# Reshaping a nanobody interface on a DUF6514 family protein

The target was a DUF6514 family protein, or possibly one domain of it, from an uncultured Oscillibacter species.

Target sequence: MYRYKMFQMKALFPSHTRYGILCKQRQNANWVPAAVVAPFSDNPDDVVSLAKTCTRLQLSPSHVIDVFSDFISQSASST

The site was mostly helical and lay in the target's C-terminal half, where hydrophobic side chains sat among acidic and polar ones. The binder was a 123-residue nanobody, numbered here sequentially along the chain, without an antibody numbering scheme.

Starting nanobody: QVQLVESGGGLVQAGGSLRLSCAASESISSFVLMGWFRQAPGPEREFVATIQLRSGRIYYRNSVKGRFTISRDNAKNTVYLQMNNMKPEDTAVYYCAAVQLLGGRLRDQELYWGQGTQVTVSS

Predicted complex (target, then binder):
Amino acid sequence: MYRYKMFQMKALFPSHTRYGILCKQRQNANWVPAAVVAPFSDNPDDVVSLAKTCTRLQLSPSHVIDVFSDFISQSASST
Amino acid sequence: QVQLVESGGGLVQAGGSLRLSCAASESISSFVLMGWFRQAPGPEREFVATIQLRSGRIYYRNSVKGRFTISRDNAKNTVYLQMNNMKPEDTAVYYCAAVQLLGGRLRDQELYWGQGTQVTVSS
Repeated sequence: MYRYKMFQMKALFPSHTRYGILCKQRQNANWVPAAVVAPFSDNPDDVVSLAKTCTRLQLSPSHVIDVFSDFISQSASST
Repeated sequence: QVQLVESGGGLVQAGGSLRLSCAASESISSFVLMGWFRQAPGPEREFVATIQLRSGRIYYRNSVKGRFTISRDNAKNTVYLQMNNMKPEDTAVYYCAAVQLLGGRLRDQELYWGQGTQVTVSS
């Protein structure tokens, strides 16, 4: 069982890209970090929406990286 | 709105085959992802197979690799799941799902589910 949540990178790079996705996997009664999608967007709404979809579909971490790449390539730039 | 209709479920003996269909009410090229998910009597719906409709990338749950095949027919707006060498643990309600980016925006992801089709594998 996986959970995907947005995270913010520390402000060591204040210039723009600040949000990524943390994946945790349930092991018994605990949630264990399973994967990190490195910060890829400075738009928290985009990142939260993607994390929600990955959680709803219970995608595995190796799967989610390709899903993220495809969704970005198919999205229109913000307008 | 978008509607997904599953068909092809039923009763099959272990080792047998079934083919599930998921017909969409609009062009499947408008989705970024479609796939099959299942829920047995138990706590949660689990991923079975997905296809990313632009890139063509396909993913399978490990327990079905080599037995199940996802495919699509754009002309019929339909995604299929060919299930071969079926086992009793494959017994579940199978759901089709699709994801769309409304207005092409990542922030506006819409997830659609079908109503499900029962698959039962007898020993």

Every structure and outcome here came from computation, and none was measured at the bench. Each round made a pair of mutations in the baseline, the best design up to that point.

At the start, the nanobody's CDR1 lay against the target's Val67, Phe71 and Gln74, while CDR2 made polar contacts with His63, Asp66 and Asp70. CDR3 reached from the target's Asp45 across Leu50 and Thr53 to Ser75, and framework residues gathered around its Leu57.

## Round 1: Gln52 and Ala97

With tyrosine in place of the binder's Gln52 and tryptophan in place of Ala97, predicted affinity fell far below the baseline. Gln52, in CDR2, had packed on the target's Val67 and Asp70 and hydrogen-bonded to Asp70 and the Asp66 backbone. Ala97 had only grazed target Leu57. The variant had no reliable pose, so crowding by the aromatic rings was only a plausible explanation.

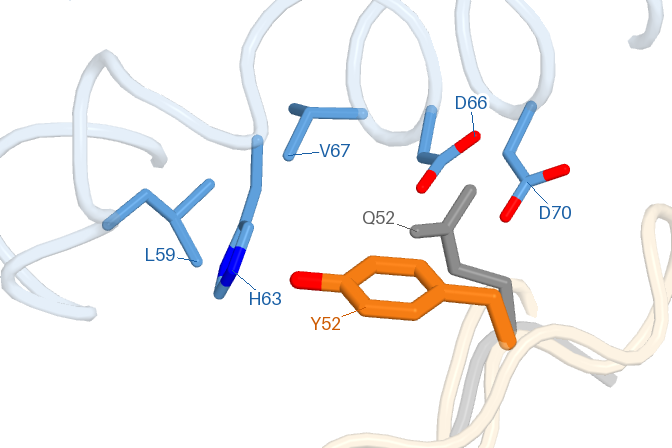
Tyrosine in place of Gln52 near target Asp66, Val67 and Asp70, with the old side chain gray, the new one orange and target residues blue. Dashes in these pictures mark polar contacts in a single prediction; the discussion ignores those that don't recur across predictions.

## Round 2: Arg54 and Leu106

For leucine in place of Arg54 and tryptophan in place of Leu106, the computed verdict was weaker binding. Position 54 traded the target's Gln74 for Phe71. In CDR3, the tryptophan kept Leu106's contacts with target Asp46 and Phe71, left Ile72 and Ser75, and reached Ser49, Leu50, Thr53 and Phe68. The pose shifted, however, and binder Leu33 lost Phe71 while Thr50 lost its hydrogen bond to His63. The larger ring may have gained its contacts at the expense of the overall fit.

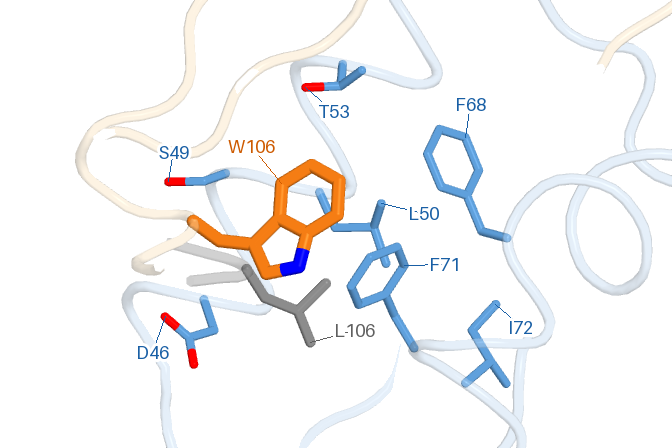
Tryptophan in place of Leu106, with target Asp46, Leu50, Phe68 and Phe71.

## Round 3: Ser55 and Arg57

Giving the binder glutamine in place of Ser55 and phenylalanine in place of Arg57 brought a large predicted loss of binding. Both CDR2 residues had held the target's Asp70, the serine by a hydrogen bond and the arginine by a salt bridge. No dependable pose emerged, but phenylalanine cannot pair with a carboxylate, and glutamine may have been too long to stand in for serine.

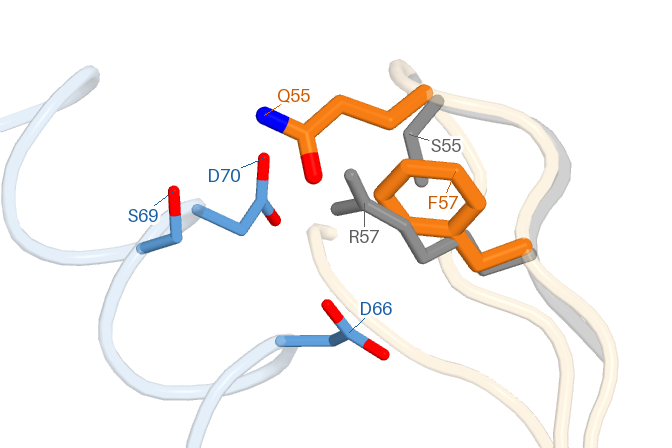
Glutamine in place of Ser55 and phenylalanine in place of Arg57, with target Asp66, Ser69 and Asp70.

## Round 4: Phe31 and Arg57

With histidine in place of Phe31 and tyrosine in place of Arg57, the nanobody's modelled engagement likely faded sharply. Its placement became uncertain. Phe31, in CDR1, had made no steady contact, so I suspected the loss of positive charge beside the target's Asp66 and Asp70, although an effect on CDR1 shape remained possible.

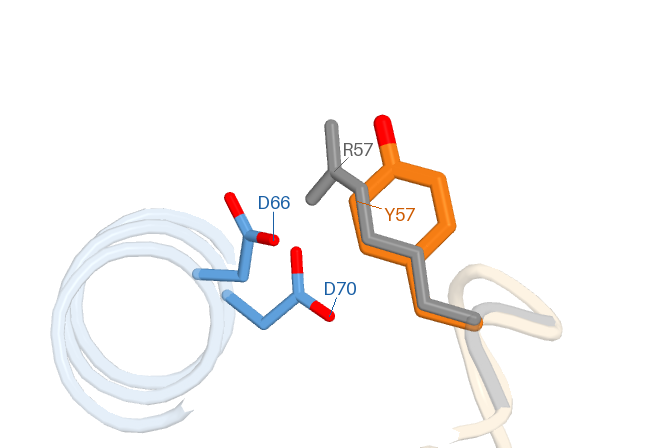
Tyrosine in place of Arg57, laid onto the earlier pose beside target Asp66 and Asp70.

## Round 5: Leu33 and Gln52

Tyrosine in place of Leu33 and lysine in place of Gln52 left the predicted hold far looser than the baseline's. Leu33 had packed on the target's Val67 and Phe71, where tyrosine may have been too large or polar. Lysine might seem suited to target Asp70, but it cannot accept hydrogen bonds as an amide can. Without a trustworthy pose, neither idea could be checked.

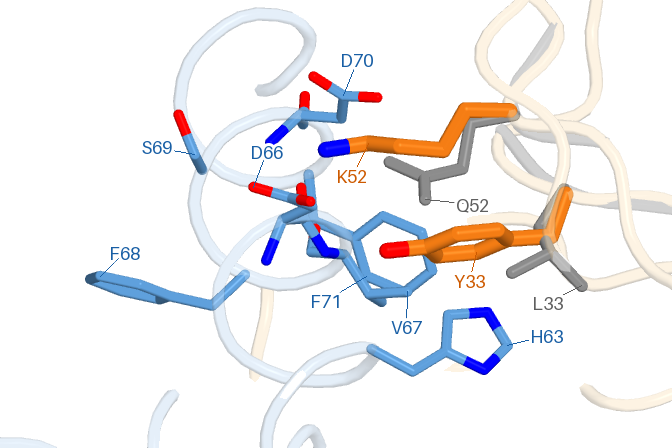
Tyrosine in place of Leu33 and lysine in place of Gln52, laid onto the earlier pose near target Val67, Asp70 and Phe71.

## Round 6: Leu106 and Arg107

In silico, affinity declined steeply with isoleucine in place of Leu106 and leucine in place of Arg107. Leu106 had nestled among the target's Asp46, Phe71, Ile72 and Ser75. Arg107 had lain against target Asp45 and Asp46, its backbone bonding to Asp46 and Ser49. The variant found no settled pose, perhaps because it altered the branching at one position and removed a charge beside an acidic patch at the next.

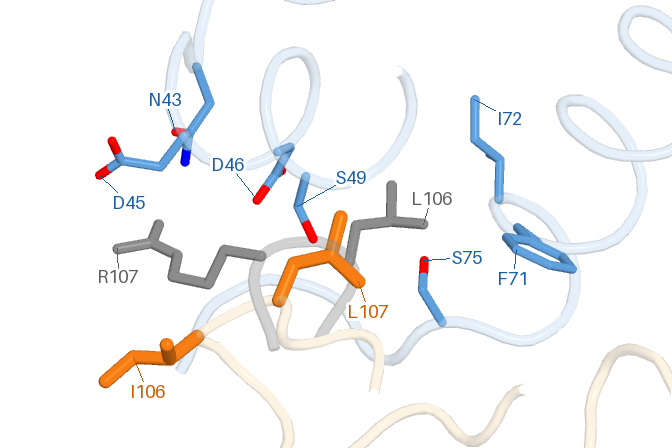
Isoleucine in place of Leu106 and leucine in place of Arg107, laid onto the earlier pose near target Asp45, Asp46 and Phe71.

## Round 7: Gln52 and Tyr59

Binding was predicted to worsen with asparagine in place of Gln52 and glutamine in place of Tyr59. Tyr59 had packed on the target's His63 and Asp66 and hydrogen-bonded to the latter. Asparagine kept the amide at position 52 but, one methylene shorter, may have fallen short of target Asp66 and Asp70. The pose was too uncertain to say.

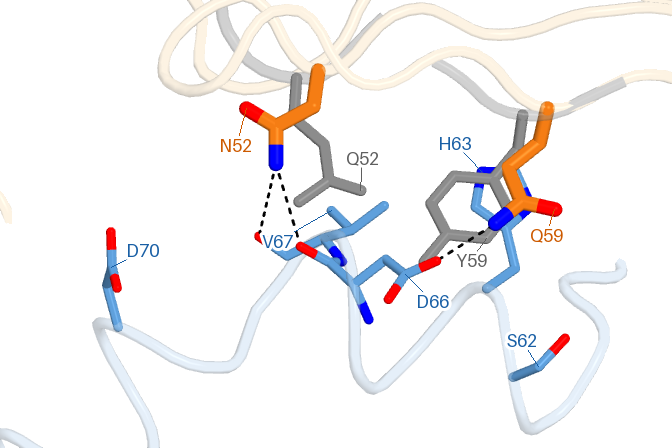
Asparagine in place of Gln52 and glutamine in place of Tyr59, with target His63, Asp66 and Asp70.

## Round 8: Arg57 and Gln100

Taking on lysine in place of Arg57 and glutamate in place of Gln100 cost the binder some predicted binding. No convincing pose resulted. Lysine preserved the charge facing target Asp70, though not the guanidinium's hydrogen-bonding geometry. Gln100, in CDR3, had no steady contact, but adding negative charge near an acidic site could also have hurt.

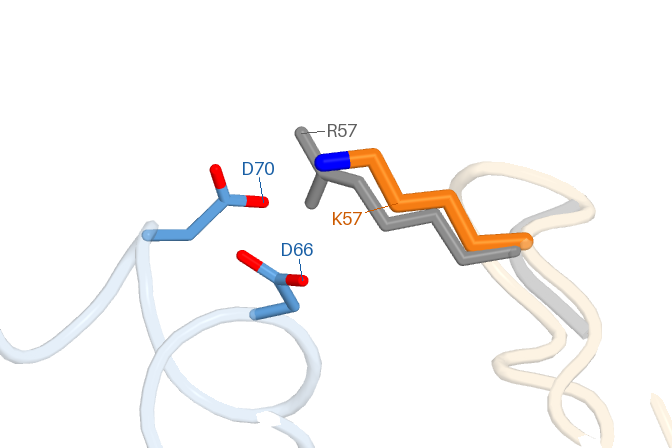
Lysine in place of Arg57, with target Asp66 and Asp70.

## Round 9: Phe31 and Leu33

With aspartate in place of both Phe31 and Leu33, computed engagement likely fell away steeply. The nanobody could not be placed with confidence. Of the two, only Leu33 had steadily touched the target, and a carboxylate against its Val67 and Phe71 would probably shed water without finding a polar partner.

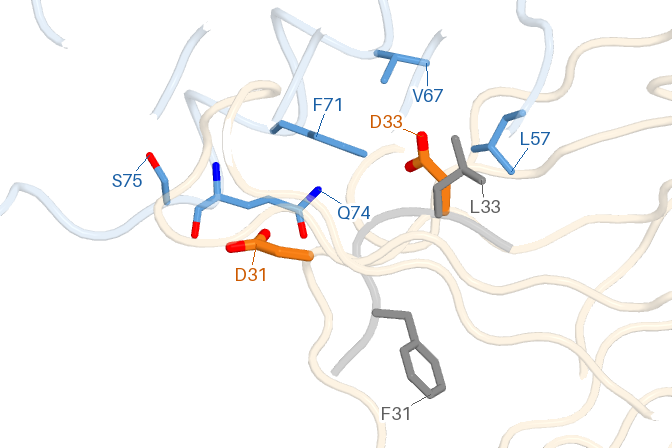
Aspartate in place of Phe31 and Leu33, laid onto the earlier pose near target Val67 and Phe71.

## Round 10: Leu33 and Leu111

Judged against the baseline, the modelled hold was much looser with histidine in place of Leu33 and methionine in place of Leu111. Histidine again brought polarity to the position facing target Val67 and Phe71. Methionine seemed the milder change for a CDR3 residue resting on target Arg56 and Leu57, but with no reliable pose I could not separate them.

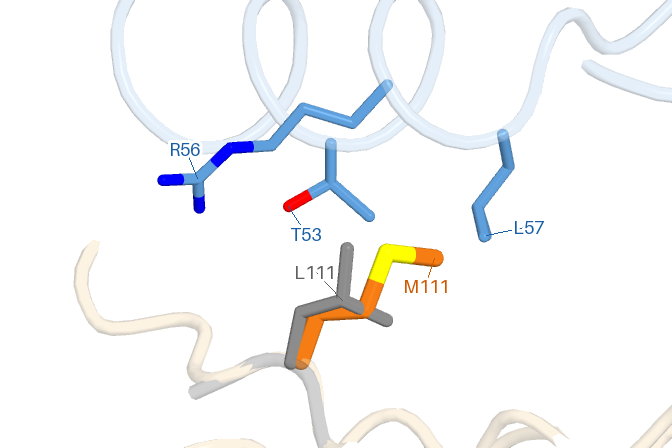
Methionine in place of Leu111, laid onto the earlier pose near target Thr53, Arg56 and Leu57.

## Round 11: Val32 and Thr50

Predicted affinity dropped far below the baseline with glutamate in place of Val32 and glutamine in place of Thr50. Val32 had touched the target's Phe71 and Gln74, and Thr50 had packed on and hydrogen-bonded to its His63. The pose was unresolved. A charge beside the aromatic ring or extra length at position 50 could each have been responsible.

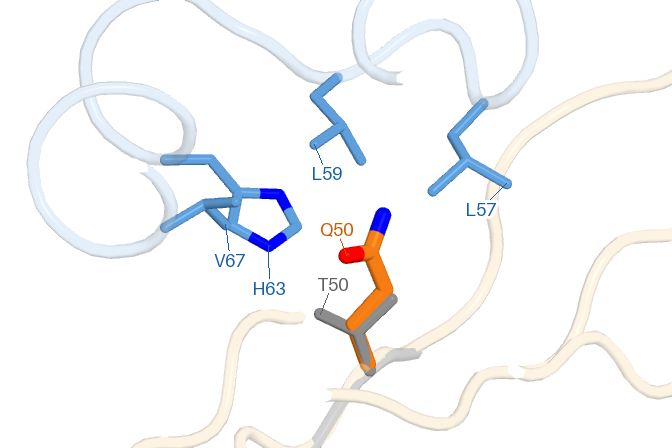
Glutamine in place of Thr50, laid onto the earlier pose near target Leu59, His63 and Val67.

## Round 12: Leu33 and Arg54

For arginine in place of Leu33 and proline in place of Arg54, the computed verdict was much weaker binding. No credible pose was found. Arginine put a charge where leucine had met the hydrophobic target residues Val67 and Phe71, and proline may have distorted the CDR2 turn that presented Ser55 and Arg57.

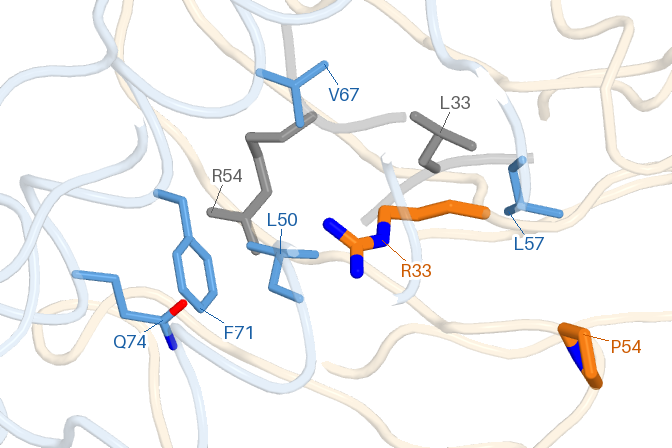
Arginine in place of Leu33 and proline in place of Arg54, with target Val67, Phe71 and Gln74.

## Round 13: Val32 and Gly103

Threonine in place of Val32 and asparagine in place of Gly103 led to a predicted loss of binding. The pose was uncertain, and the old contacts explained little. Threonine nearly matches valine in shape, and Gly103 had only brushed the target's Ala76. CDR3 may have needed glycine's backbone freedom there.

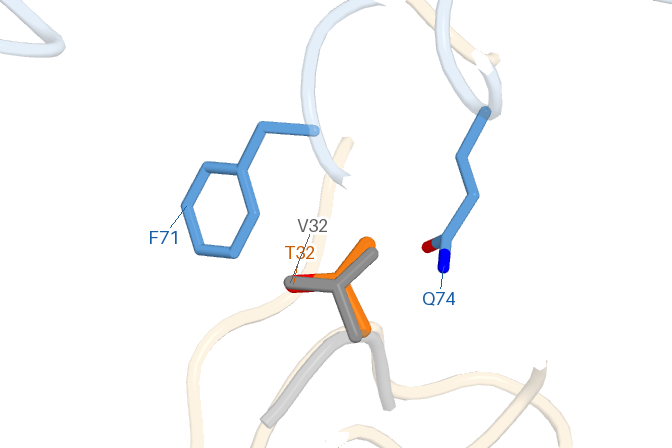
Threonine in place of Val32, with target Phe71 and Gln74.

## Round 14: Tyr59 and Leu111

With arginine in place of Tyr59 and proline in place of Leu111, modelled engagement likely weakened greatly. Arginine could in principle have paired with the target's Asp66, but no dependable pose showed it doing so. Proline removed the leucine that had covered target Arg56 and Leu57, and may also have bent the base of CDR3.

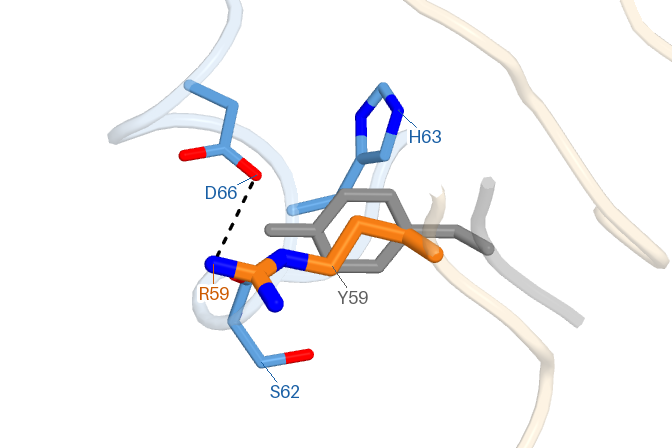
Arginine in place of Tyr59, with target Ser62, His63 and Asp66.

## Round 15: Gln52 and Gly103

The predicted hold was far looser with asparagine in place of Gln52 and isoleucine in place of Gly103. Again the binder had no settled placement. This asparagine had fared less badly in round 7 with a different partner, hinting that a branched side chain at 103 was costly, though neither mutation was tested alone.

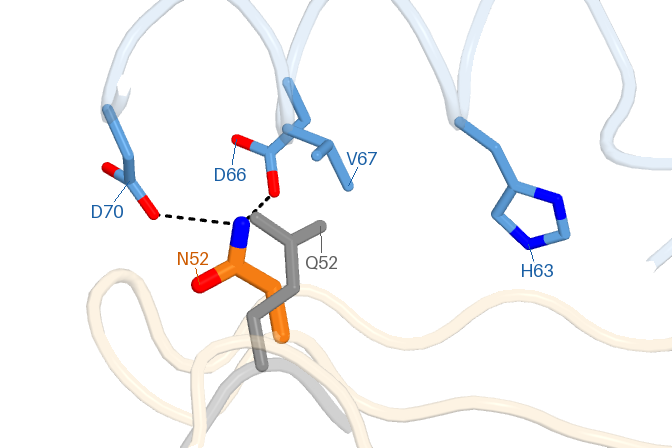
Asparagine in place of Gln52, with target Asp66, Val67 and Asp70.

## Round 16: Arg54 and Gln109

In silico, affinity rose far above the baseline with glutamine in place of Arg54 and methionine in place of Gln109. Gln109, in CDR3, had packed on the target's Ser49, Leu50 and Phe71 and hydrogen-bonded to Thr53. Methionine gave up that bond and packed on Ser49, Leu50, Thr53 and Phe68. Position 54 left target Gln74 and only skimmed Phe71.

Elsewhere, binder Gln52 moved its hydrogen bond from the Asp66 backbone to that of Val67, Val32 lost Gln74, and Leu33 lost Phe71. I inferred that a flexible nonpolar chain suited the largely hydrophobic patch under position 109, although Gln54 may have contributed. Both mutations entered the baseline.

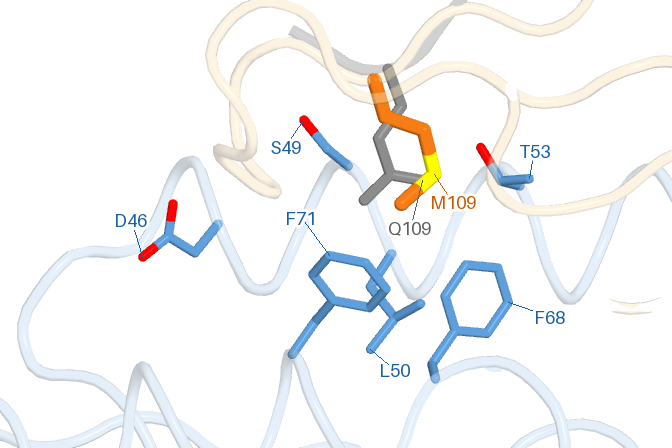
Methionine in place of Gln109, with target Ser49, Leu50, Thr53, Phe68 and Phe71.

## Round 17: Met109 and Leu111

With serine in place of Met109 and valine in place of Leu111, predicted binding was much worse than the new baseline's. Serine kept the target's Ser49 and formed hydrogen bonds to Arg56, but lost Leu50, Thr53 and Phe68. Valine retained target Arg56 and Leu57 and added Thr53. The pose shifted, and binder Thr50 left His63 for Val67. The new polar bonds apparently could not replace the hydrophobic packing, so Met109 and Leu111 stayed.

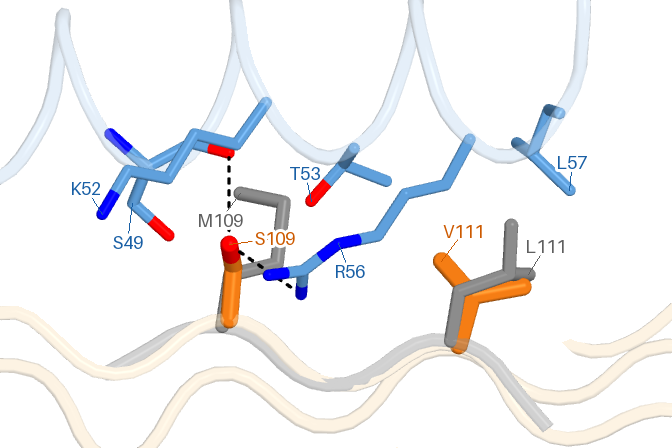
Serine in place of Met109 and valine in place of Leu111, with the old binder laid onto the new pose near target Ser49, Thr53, Arg56 and Leu57.

## Round 18: Val32 and Tyr59

Asparagine in place of Val32 and serine in place of Tyr59 brought a predicted improvement in binding. Val32 had by then been touching the target's Phe68 and Phe71, and asparagine kept only Phe71. Serine gave up the tyrosine's packing on His63 and Asp66 but hydrogen-bonded to the Asp66 backbone.

Binder Leu33 gained Phe68 and Phe71, and Phe47 gained Leu59, while Thr50 lost His63 and Arg107 lost its backbone bond to Asp46. A small residue at 59 may have let the surfaces settle in a way the longer glutamine and arginine had not. The contacts did not explain why asparagine should differ from threonine at 32. Both mutations were kept.

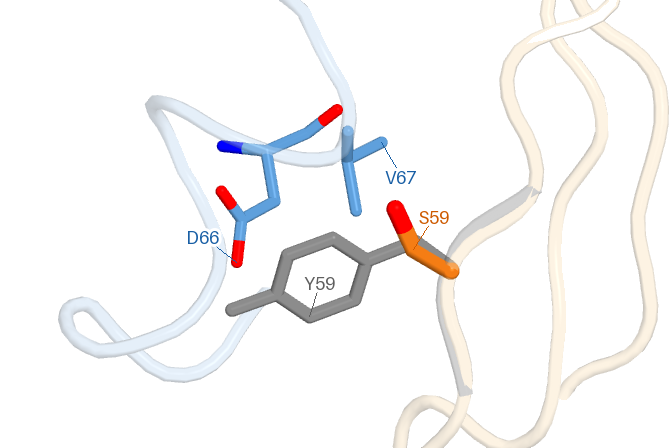
Serine in place of Tyr59, with the old binder laid onto the new pose beside target Asp66 and Val67.

## What the predictions favored

The best design carried Asn32, Gln54, Ser59 and Met109. It had a confidently modelled interface and was predicted to bind far better than the start.

Final nanobody: QVQLVESGGGLVQAGGSLRLSCAASESISSFNLMGWFRQAPGPEREFVATIQLQSGRISYRNSVKGRFTISRDNAKNTVYLQMNNMKPEDTAVYYCAAVQLLGGRLRDMELYWGQGTQVTVSS

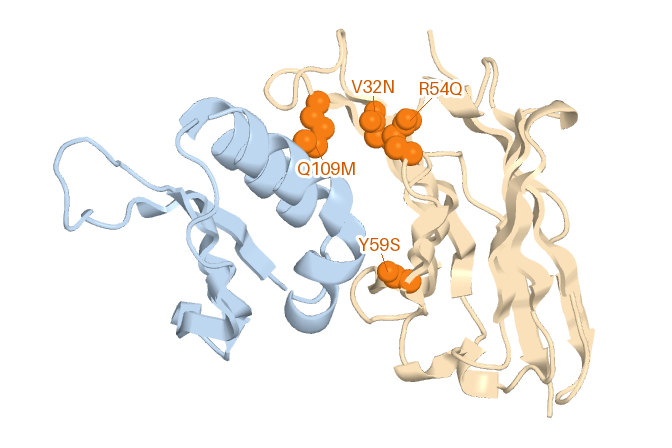
The final complex, with the target pale blue, the binder pale orange and the side chains that differ from the start as orange spheres.

Since mutations always came in pairs, these preferences remained inferences. The predictions favored aliphatic side chains over the target's hydrophobic core: Leu33 on Val67, Phe68 and Phe71, Met109 on Leu50, Thr53 and Phe71, and Val99, Leu101 and Leu106 around Phe71. The binder's Leu111, Phe37 and Trp113 covered target Leu57, and Phe47 lay on Leu59, His63 and Val67.

Along the target's Asp66 to Asp70 edge, they favored polar groups of suitable reach: Gln52 bonding to the backbone and Ser69, Ser55 and Arg57 holding Asp70, and the small Ser59 at Asp66. Neutral amides were accommodated at binder positions 32 and 54, beside Phe71.

They argued against polar or charged residues at binder position 33, replacing Gln52, Arg57 or Gly103, reshaping Leu106, shrinking Met109, and proline at 54 or 111. Above all, they favored nonpolar packing across the target's Leu50 and Phe71 with the polar grip on Asp70 intact.